# Substitutions in a minibinder against a DUF6924 domain-containing protein

The target was a DUF6924 domain-containing protein from Cellulomonas gelida.

Target sequence: MSGRGGDGGCARRGPLVTGCAGSADPQSSQNRTAPTGGHSRPLRLPESDGMSTLLVRTDYSDDSAWQAAVDAVTAVHDSADDESFGALMQVVEAPELDGLTPEDLALLPRAGYLSLLAVADARTMIDHTIVFVDLSEHNEQVGRTFRAVPREVEPITVNLALANMDFFDFADAADPDGVFRGFAAPEPEA

Starting binder sequence: MSKSQYKKAMLRALLRSHEKNPIRSRIKPYYDDEGFLIMEYNEDGESMTDEQKELVDEIFEEANSQ

The two are predicted to dock like this:
């Protein structure tokens, strides 16, 4: 059975690139990308490095809880292979981000194009779930959100970065409590 | 993480996503009769940028060079 199509005709470049950072040493302030710091510049979200998804910290009440959440998100959840990695995150911390909502963050100036934002908020500090925020201009619901469990963060970011799936695929599949815990097991084809 | 490791990680996540939910997956991977990994797209490629397509091509090329 020959299924060789070869050329699918899809665009594969763009500002939608999000990726996985792996387990960067999160206590190093040199590894975080601060929104405008040290000078009289307004707060803005930094540009993406093209592989990582921005992970914005909005709760500053407990640095140990924050570190545990980052570790959970960037850990390898699907072990077995030496090629496994956790989510690639570009951590964004600044005191001015404390308490901001996803809507507030969506309105911040951006140093470059962003289609996706990940947010660690107060709930993240307790249950390690991450808020994803849709920043795409193409979606009817710019600023739509859903939460995801840590083990699902890496596949979400990869599928969105490659445009293999859309934001709404995950948001619509979140559980009634708003948390995406994975797609249901596939049903046999009819 | 090296660029090559990153591409391998993306391929693995892509293949798992397709296995778990082939209807939602826009990229349709399969192996041809010679064992090469082929990436077909099931819908309009208009939603993908040139950079996204290039990244997928790089992932595919690296998988087949092994």
């Amino acid at each position: 059975m020959s299924g060789r199509g070869g050329d699918g005709g899809c665009a594969r470049r763009g500002p939608l690139v999000t990726g996985c950072a792996g387990s960067a040493d999160p206590q190093s302030s040199q590894n975080r990308t601060a929104p405008t710091g040290g000078h009289s510049r307004p707060l803005r979200l930094p540009e993406s490095d093209g592989m990582s998804t921005l992970l914005v910290r909005t709760d500053y009440s407990d640095d140990s809880a924050w570190q545990a959440a980052v570790d959970a998100v960037t850990a390898v959840h699907d072990s077995a292979d030496d090629e496994s990695f956790g989510a690639l995150m570009q951590v964004v911390e600044a005191p001015e981000l404390d308490g901001l909502t996803p809507e507030d963050l969506a309105l911040l100036p951006r140093a470059g194009y962003l289609s996706l934002l990940a947010v660690a908020d107060a709930r993240t500090m307790i249950d390690h779930t991450i808020v994803f925020v849709d920043l795409s201009e193409h979606n009817e619901q710019v600023g739509r959100t859903f939460r995801a469990v840590p083990r699902e963060v890496e596949p979400i970011t990869v599928n969105l970065a490659l445009a293999n799936m859309d934001f709404f695929d995950f948001a619509d599949a979140a559980d009634p409590d708003g948390v995406f815990r994975g797609f249901a097991a596939p049903e046999p084809e009819a | 993480m090296s660029k090559s490791q990153y591409k391998k990680a993306m391929l693995r996540a892509l293949l798992r996503s397709h296995e778990k939910n082939p209807i939602r997956s826009r990229i349709k991977p399969y192996y041809d009769d010679e064992g090469f990994l082929i990436m077909e797209y099931n819908e309009d490629g208009e939603s993908m940028t040139d950079e996204q397509k290039e990244l997928v091509d790089e992932i595919f090329e690296e998988a087949n060079s092994q």

All structures and binding outcomes here were computed, not measured.

Design 1. The starting binder, the initial reference, received p.Arg12Val + p.Arg16Ala + p.Arg26Lys + p.Asp32Pro. In its first helix, Arg12 had formed a salt bridge with target Asp81, and Arg16 with target Asp78. Loop residue Arg26 had engaged target Ala163, Asn164 and Asp166, while Asp32 had no stable partner. With these substitutions in place, predicted binding was far weaker than for the reference. No reliable binding arrangement emerged. Lost charge pairing or a proline in a strand could each have contributed.

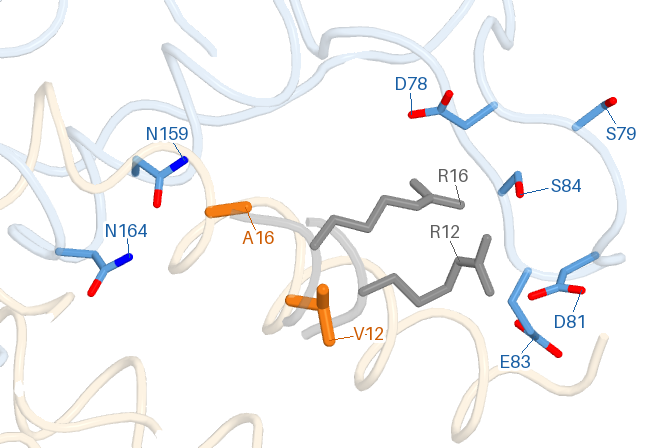
Binder p.Arg12Val + p.Arg16Ala, overlaid on the reference pose near target Asp78, Asp81, Glu83 and Ser84, with old side chains gray, new ones orange and target residues blue. Here and below, any dashes link polar atoms that lie close in one sampled model; only those that persist from model to model count as bonds in the text.

Design 2. In p.Asp33Tyr + p.Leu55Glu, the binder's Asp33 had made no lasting contact, while Leu55, in the second helix, had rested against target Leu162. The modelled complex seemed more loosely bound. The binder moved, Glu55 met target Pro15 instead, and Tyr33 found no partner. A carboxylate probably made a poor neighbor for the nonpolar Leu162.

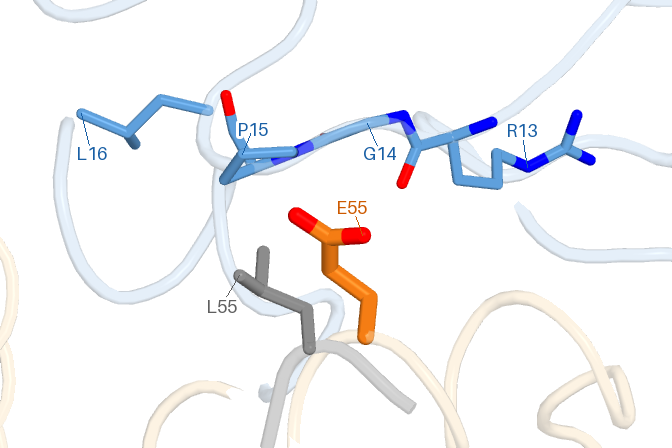
Binder p.Leu55Glu near target Arg13, Gly14, Pro15 and Leu16, with the old binder overlaid on the new pose.

Design 3. The pair p.Ser25Gln + p.Gln52Asp replaced two hydrogen-bonding residues. Loop residue Ser25 had bonded to target Asn164, and Gln52, in the second helix, to the backbone of target Ala161. Predicted affinity went down sharply. The binder could not be placed with confidence. Glutamine may have been too long for position 25, and aspartate lacks the amide that can donate a bond to a backbone carbonyl.

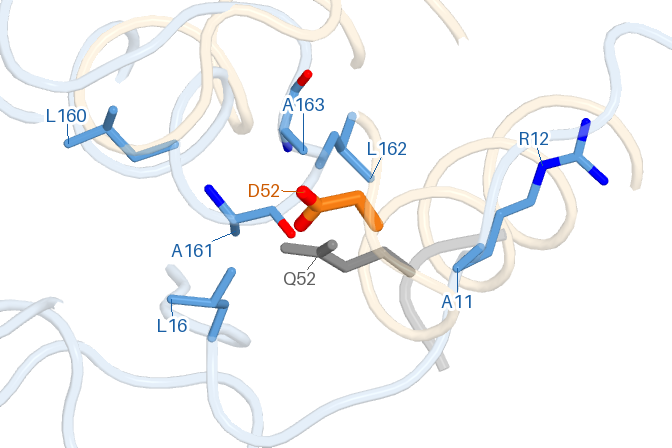
Binder p.Gln52Asp, overlaid on the reference pose near target Ala161, Leu162 and Ala163.

Design 4. Both sites in p.Leu14Ser + p.Ser25Pro had faced target Asn164, Leu14 leaning on it from the first helix and Ser25 hydrogen-bonding to it. The mutant looked like a large step backward in predicted binding. Its placement was uncertain. Serine offered little nonpolar surface, and proline both removed a hydroxyl and constrained the loop, so either could have undermined the hold on Asn164.

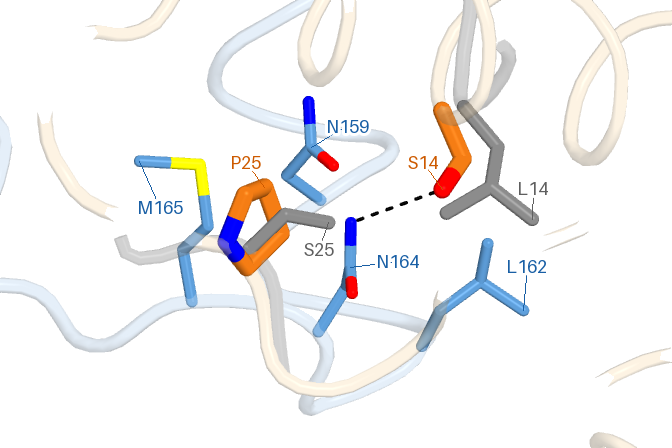
Binder p.Leu14Ser + p.Ser25Pro beside target Asn159, Leu162, Asn164 and Met165.

Design 5. Next came p.Ala13Lys + p.Arg16Leu + p.Met39Gln + p.Gln52Asp. The binder's Ala13 had touched target Val158, Arg16 had paired with target Asp78, and Gln52 had bonded to the backbone of target Ala161. Met39 had no regular partner. With these in place, computed binding was much weaker than for the reference. Lys13 formed salt bridges with target Asp82 and Glu154, but Leu16 and Gln39 held nothing and Asp52 only grazed the target. The binder shifted, and its Met1 and Gln5 left target Phe85. The new salt bridges apparently could not offset the losses.

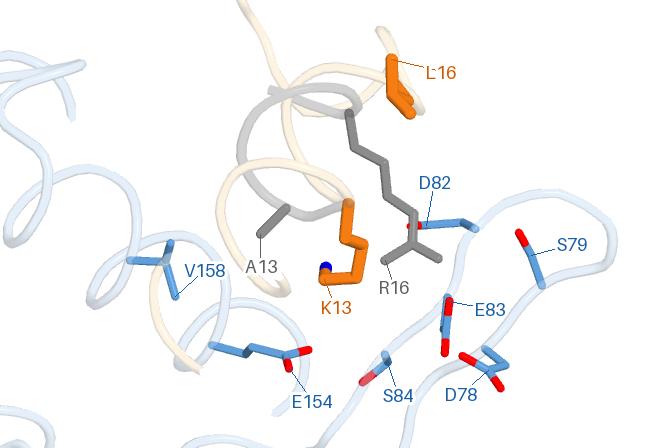
Binder p.Ala13Lys + p.Arg16Leu with target Asp78, Asp82, Glu83, Glu154 and Val158.

Design 6. In p.Ala13Arg + p.Arg26Met + p.Asp50Asn + p.Glu51Asp, Ala13 had sat against target Val158, and Arg26 had gripped target Ala163, Asn164 and Asp166. The binder's Asp50 and Glu51 had no persistent contacts. The modelled complex seemed far more loosely bound. No trustworthy pose was found. Arginine may have been too long beside Val158, as lysine may have been, and methionine could not pair with Asp166.

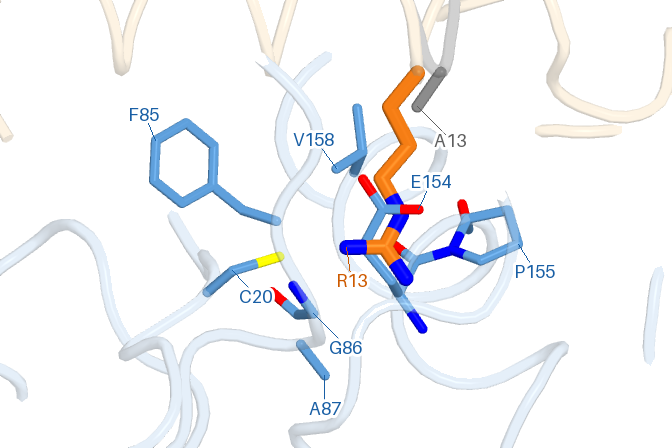
Binder p.Ala13Arg, overlaid on the reference pose near target Phe85, Glu154, Pro155 and Val158.

Design 7. The set p.Gln5Glu + p.Met10Phe + p.Lys20Asp + p.Gly45Asp mainly altered the first helix. Gln5 had touched target Phe85, Met10 had nestled against target Val158 and Leu162, Lys20 had brushed target Ala184, and Gly45 had no partner. Predicted affinity fell steeply. The model gave no dependable arrangement. A rigid ring may not have fitted where methionine did, and added negative charge may have been unwelcome near an acidic surface.

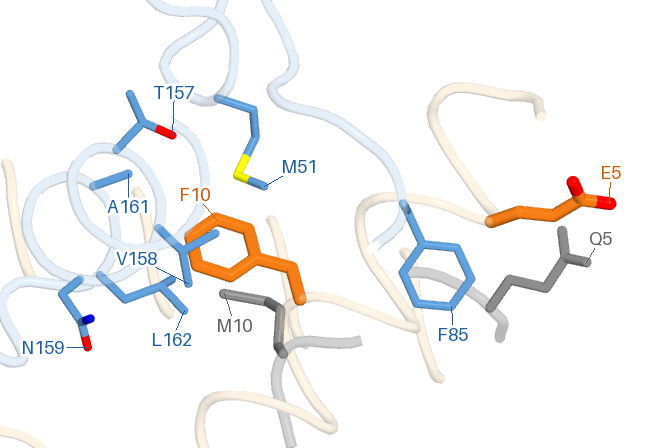
Binder p.Met10Phe + p.Gln5Glu with target Met51, Phe85, Val158 and Leu162.

Design 8. In p.Ala13Val + p.Glu34Asp, the binder's Ala13 had contacted only target Val158, and loop residue Glu34 had no stable contact. The mutant looked like an improvement in predicted binding and became the reference. The binder resettled, with Val13 against target Glu154, Pro155 and Val158, while Asp34 stayed unengaged. Valine was the likelier contributor, its compact nonpolar side chain filling space that lysine and arginine had seemed to suit poorly.

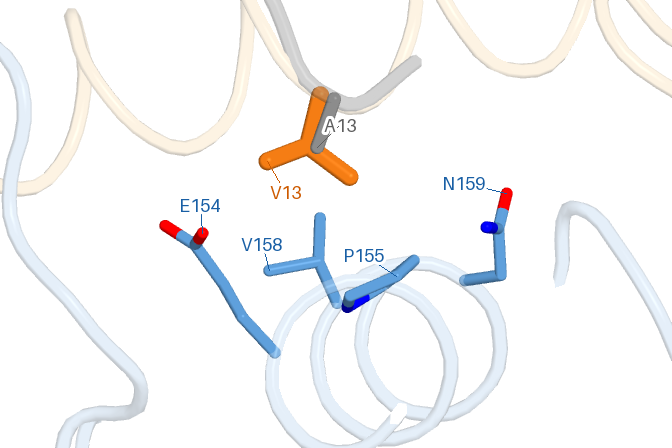
Binder p.Ala13Val beside target Glu154, Pro155, Val158 and Asn159.

Design 9. The new reference received p.Ile27Ser + p.Met48Gln. Ile27, in the first strand, had lain against target Asn164 and bonded to it through its own backbone, and loop residue Met48 had touched target Ala163. With both in place, predicted binding was far weaker than for the reference. Yet Ser27 kept the backbone bond and added another to Asn164, and Gln48 bonded to the backbone of target Leu162. The lost isoleucine packing may have mattered more than the added hydrogen bonds.

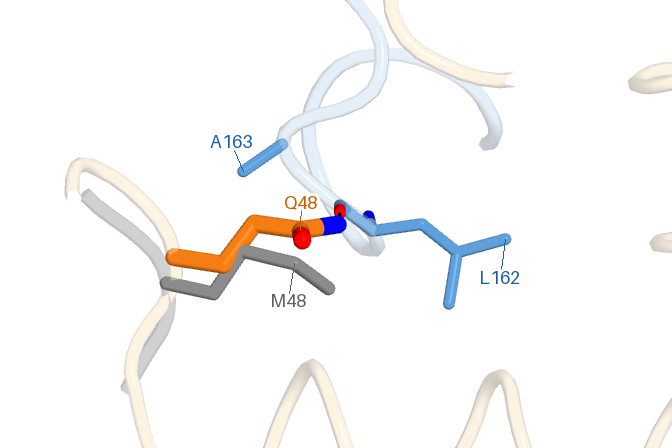
Binder p.Met48Gln beside target Leu162 and Ala163.

Design 10. Near the binder's amino terminus, p.Met1Val + p.Ala9His replaced residues that had both touched target Phe85, with Met1 also reaching target Leu88. The modelled complex seemed about as tightly bound, so the reference stayed. Val1 kept Phe85 but lost Leu88, while His9 kept Phe85 and hydrogen-bonded to target Glu154. The gain and loss may have cancelled, or both may have been minor.

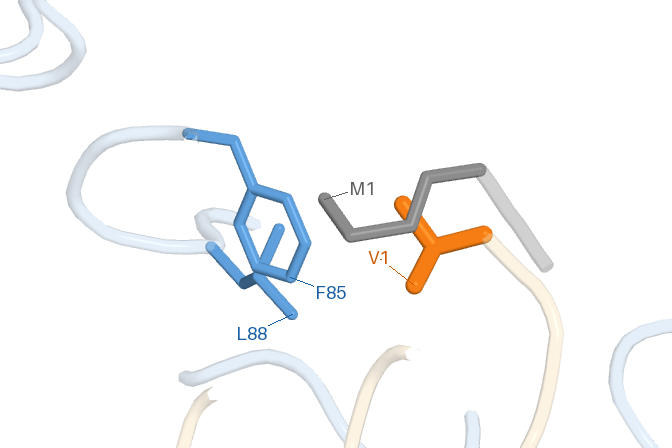
Binder p.Met1Val with target Phe85 and Leu88.

Design 11. In p.Arg12Asn + p.Ile27Val, Arg12 had by now been resting on target Ser84, without its original salt bridge, and Ile27 had held target Asn164. Predicted affinity stayed about the same, and neither substitution was kept. Asn12 only skimmed target Glu83 and Ser84, while Val27 preserved both the packing and the backbone bond. Arginine thus seemed dispensable at 12, and valine seemed to supply the nonpolar contact that serine had lacked at 27.

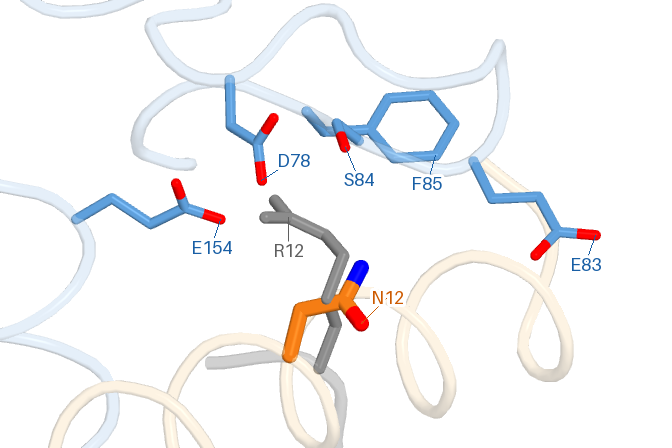
Binder p.Arg12Asn near target Asp78, Glu83, Ser84, Phe85 and Glu154.

Design 12. The pair p.Leu14Trp + p.Leu55His replaced leucines that had met target Leu162 from different helices, with Leu14 also touching target Asn164. The mutant looked like a step backward in predicted binding. Trp14 retained both partners in a shifted complex, but His55 left Leu162 and only brushed target Ala161. As with glutamate, a polar residue at 55 probably weakened the nonpolar cluster, although tryptophan's bulk could also have contributed.

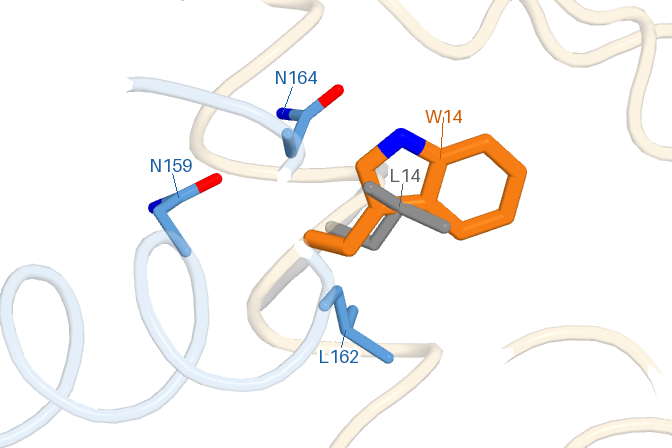
Binder p.Leu14Trp beside target Asn159, Leu162 and Asn164.

Design 13. In p.Ser17Ile + p.Arg26Val, first-helix Ser17 had hydrogen-bonded to target Asn159, and Arg26 had engaged target Ala163, Asn164 and Asp166. With these in place, computed binding was weaker than for the reference. Ile17 traded its bond for contact with target Met165 and Phe183. Val26 kept the backbone bonds to Asn164 but lost Ala163 and Asp166, and the binder's Ser25 released Asn164. Nonpolar contact seemed a poor exchange for this polar network.

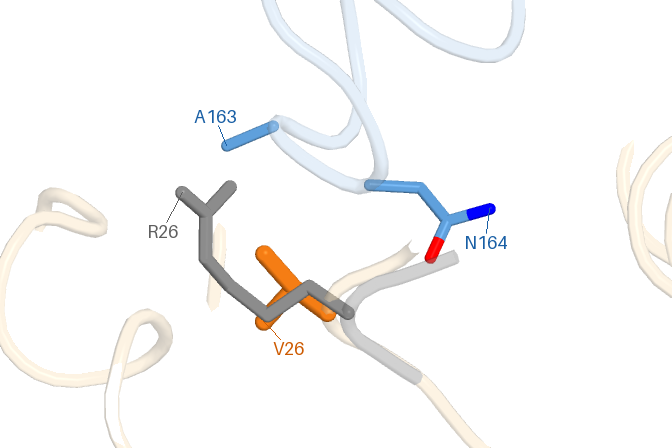
Binder p.Arg26Val near target Ala163 and Asn164, with the old binder overlaid on the new pose.

Design 14. In p.Arg12Phe + p.Ile59Met, Arg12 had lain against target Ser84, and second-helix Ile59 against target Leu162. The modelled complex seemed much more loosely bound. Phe12 met target Phe85 and Met59 still touched Leu162, but the binder moved and its Arg16 lost the salt bridge to target Asp78. Since asparagine had been tolerated at 12, the ring may have pulled the helix out of position, though a cost from methionine could not be excluded.

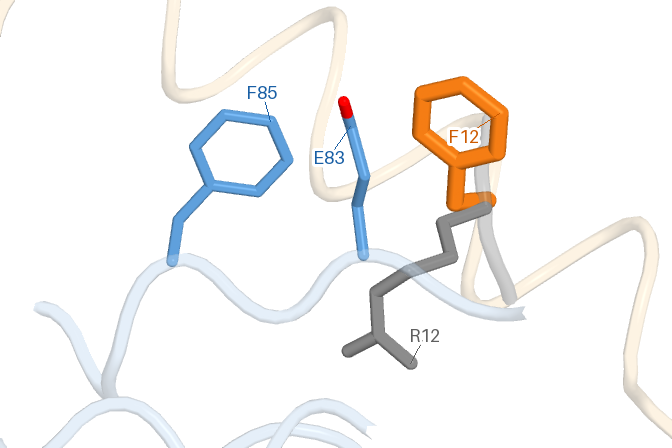
Binder p.Arg12Phe near target Glu83 and Phe85, with the old binder overlaid on the new pose.

Design 15. Both sites in p.Tyr6Lys + p.Glu19Lys lay in the first helix. Tyr6 had touched target Met51 and Leu88 and bonded to the Met51 backbone, while Glu19 had no steady partner. Predicted affinity went up, and this design became the reference. Lys6 still lay along Met51 and Leu88, and added a salt bridge to target Asp49 and a hydrogen bond to target Ser52. The binder's Met10 and Leu55 also reached Met51. Lysine's nonpolar stem and charged tip seemed to suit this mixed patch. Lys19 made no stable contact, but may have helped through overall charge.

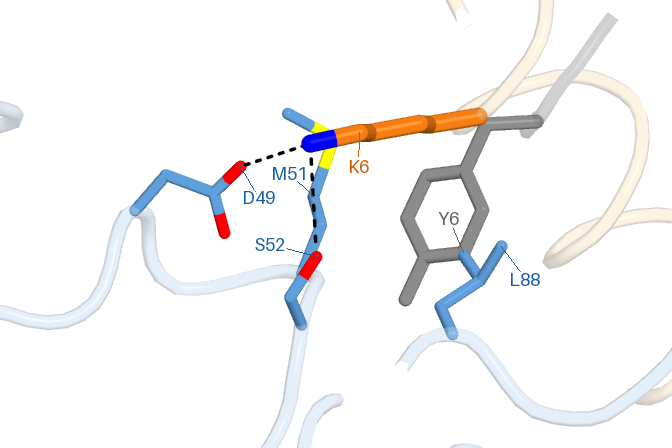
Binder p.Tyr6Lys with target Asp49, Met51, Ser52 and Leu88.

Design 16. In p.Lys6Arg + p.Glu46Arg, Lys6 had engaged target Asp49, Met51, Ser52 and Leu88, and the backbone of loop residue Glu46 had bonded to target Arg4. The mutant looked like a wash in predicted binding and was not carried forward. Arg6 kept those partners except Ser52, and Arg46 instead formed a salt bridge with target Asp166. Either long basic residue seemed workable at 6, and the extra charge pair brought no evident net gain.

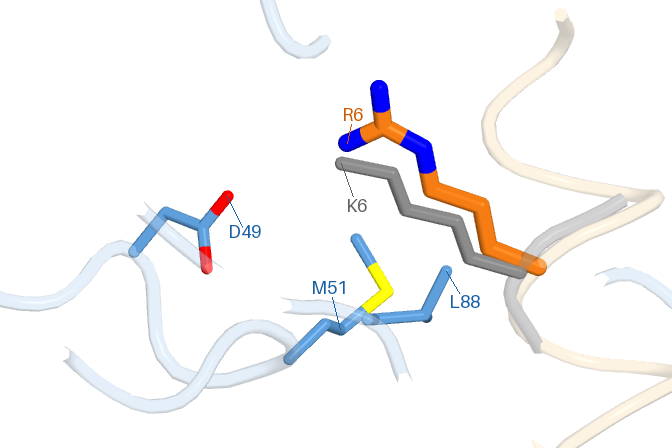
Binder p.Lys6Arg near target Asp49, Met51 and Leu88, with the old binder overlaid on the new pose.

Design 17. In p.Leu14Lys + p.Ser25Arg, Leu14 had touched target Leu162 and Asn164, and Ser25 had bonded to that same asparagine. With both in place, predicted binding was far weaker than for the reference. The binder had no convincing placement, as with every earlier replacement of Ser25. A charge beside Leu162 and a bulky residue in the loop were both plausible causes.

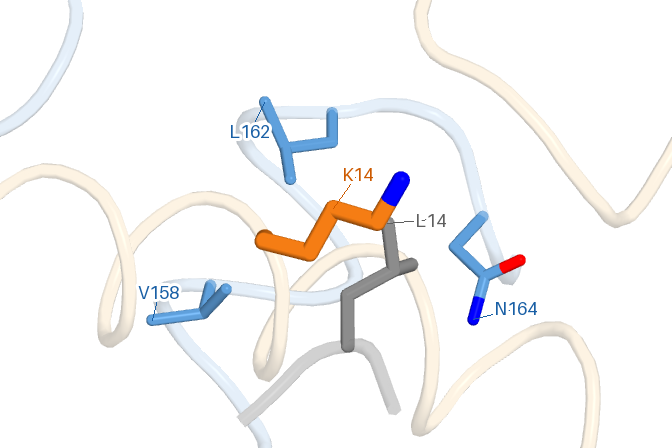
Binder p.Leu14Lys, overlaid on the reference pose near target Val158, Leu162 and Asn164.

Design 18. In p.Ser17Thr + p.Asn42Thr + p.Glu43Asp + p.Met48Gln, Ser17 had bonded to target Asn159 and Met48 had touched target Ala163. The binder's loop residues Asn42 and Glu43 had no lasting contacts. The modelled complex seemed more tightly bound, and this design became the reference. Thr17 kept its hydrogen bond and added packing against Asn159, Gln48 bonded to the backbones of target Leu162 and Ala163, and Thr42 and Asp43 stayed unengaged. Threonine and glutamine may have shared the credit. Glutamine's presence here also pointed to p.Ile27Ser as the likelier problem in design 9.

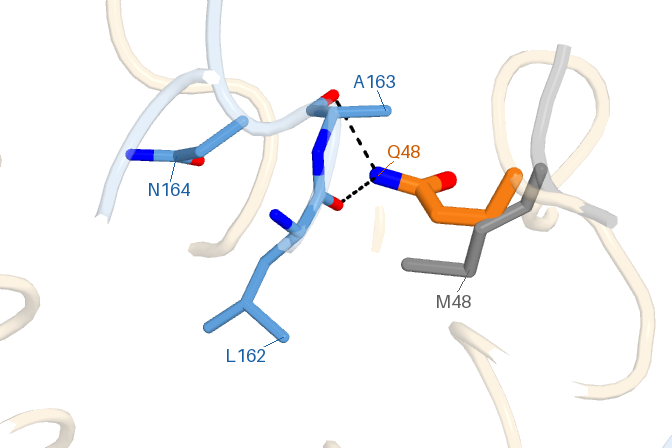
Binder p.Met48Gln with target Leu162, Ala163 and Asn164.

Design 18 was the best overall, with a confidently modelled interface and far stronger predicted binding than the starting binder. It carried p.Tyr6Lys + p.Ala13Val + p.Ser17Thr + p.Glu19Lys + p.Glu34Asp + p.Asn42Thr + p.Glu43Asp + p.Met48Gln.

Final binder sequence: MSKSQKKKAMLRVLLRTHKKNPIRSRIKPYYDDDGFLIMEYTDDGESQTDEQKELVDEIFEEANSQ

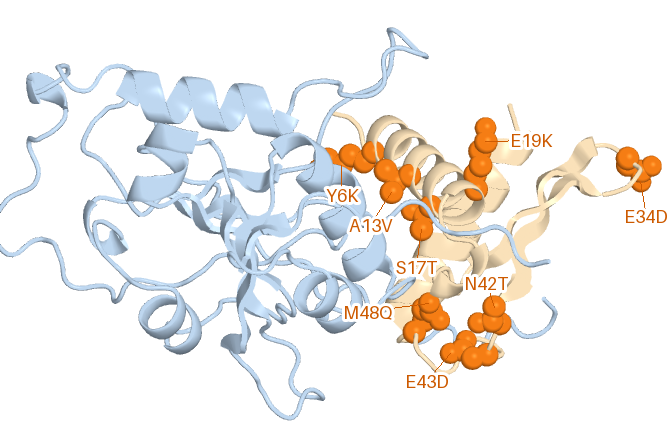
The whole final complex, with the target pale blue, the binder pale orange and side chains that differ from the start as orange spheres.

Because substitutions always came in groups, the preferences at single positions remained inferences. The predictions favored nonpolar side chains around target Val158 and Leu162, supplied by binder Met10, Val13, Leu14, Leu55, Val56 and Ile59. Around target Asn164, they favored the binder's small, hydroxyl-bearing Ser25, Arg26 reaching to target Asp166, and isoleucine or valine at 27. Threonine at binder position 17 suited target Asn159, and glutamines at 48 and 52 suited the target backbone from Ala161 to Ala163. At the acidic edges, the predictions favored lysine or arginine at binder position 6 for target Asp49, and retaining binder Arg16 for target Asp78.

The predictions argued against long charged side chains at binder position 13, an aromatic ring at 10 or 12, polar residues at 14, 27 or 55, aspartate at 52, and the tested replacements of Ser25 and Arg26. They favored added polar contacts chiefly when the existing packing and the hold on target Asn164 were preserved.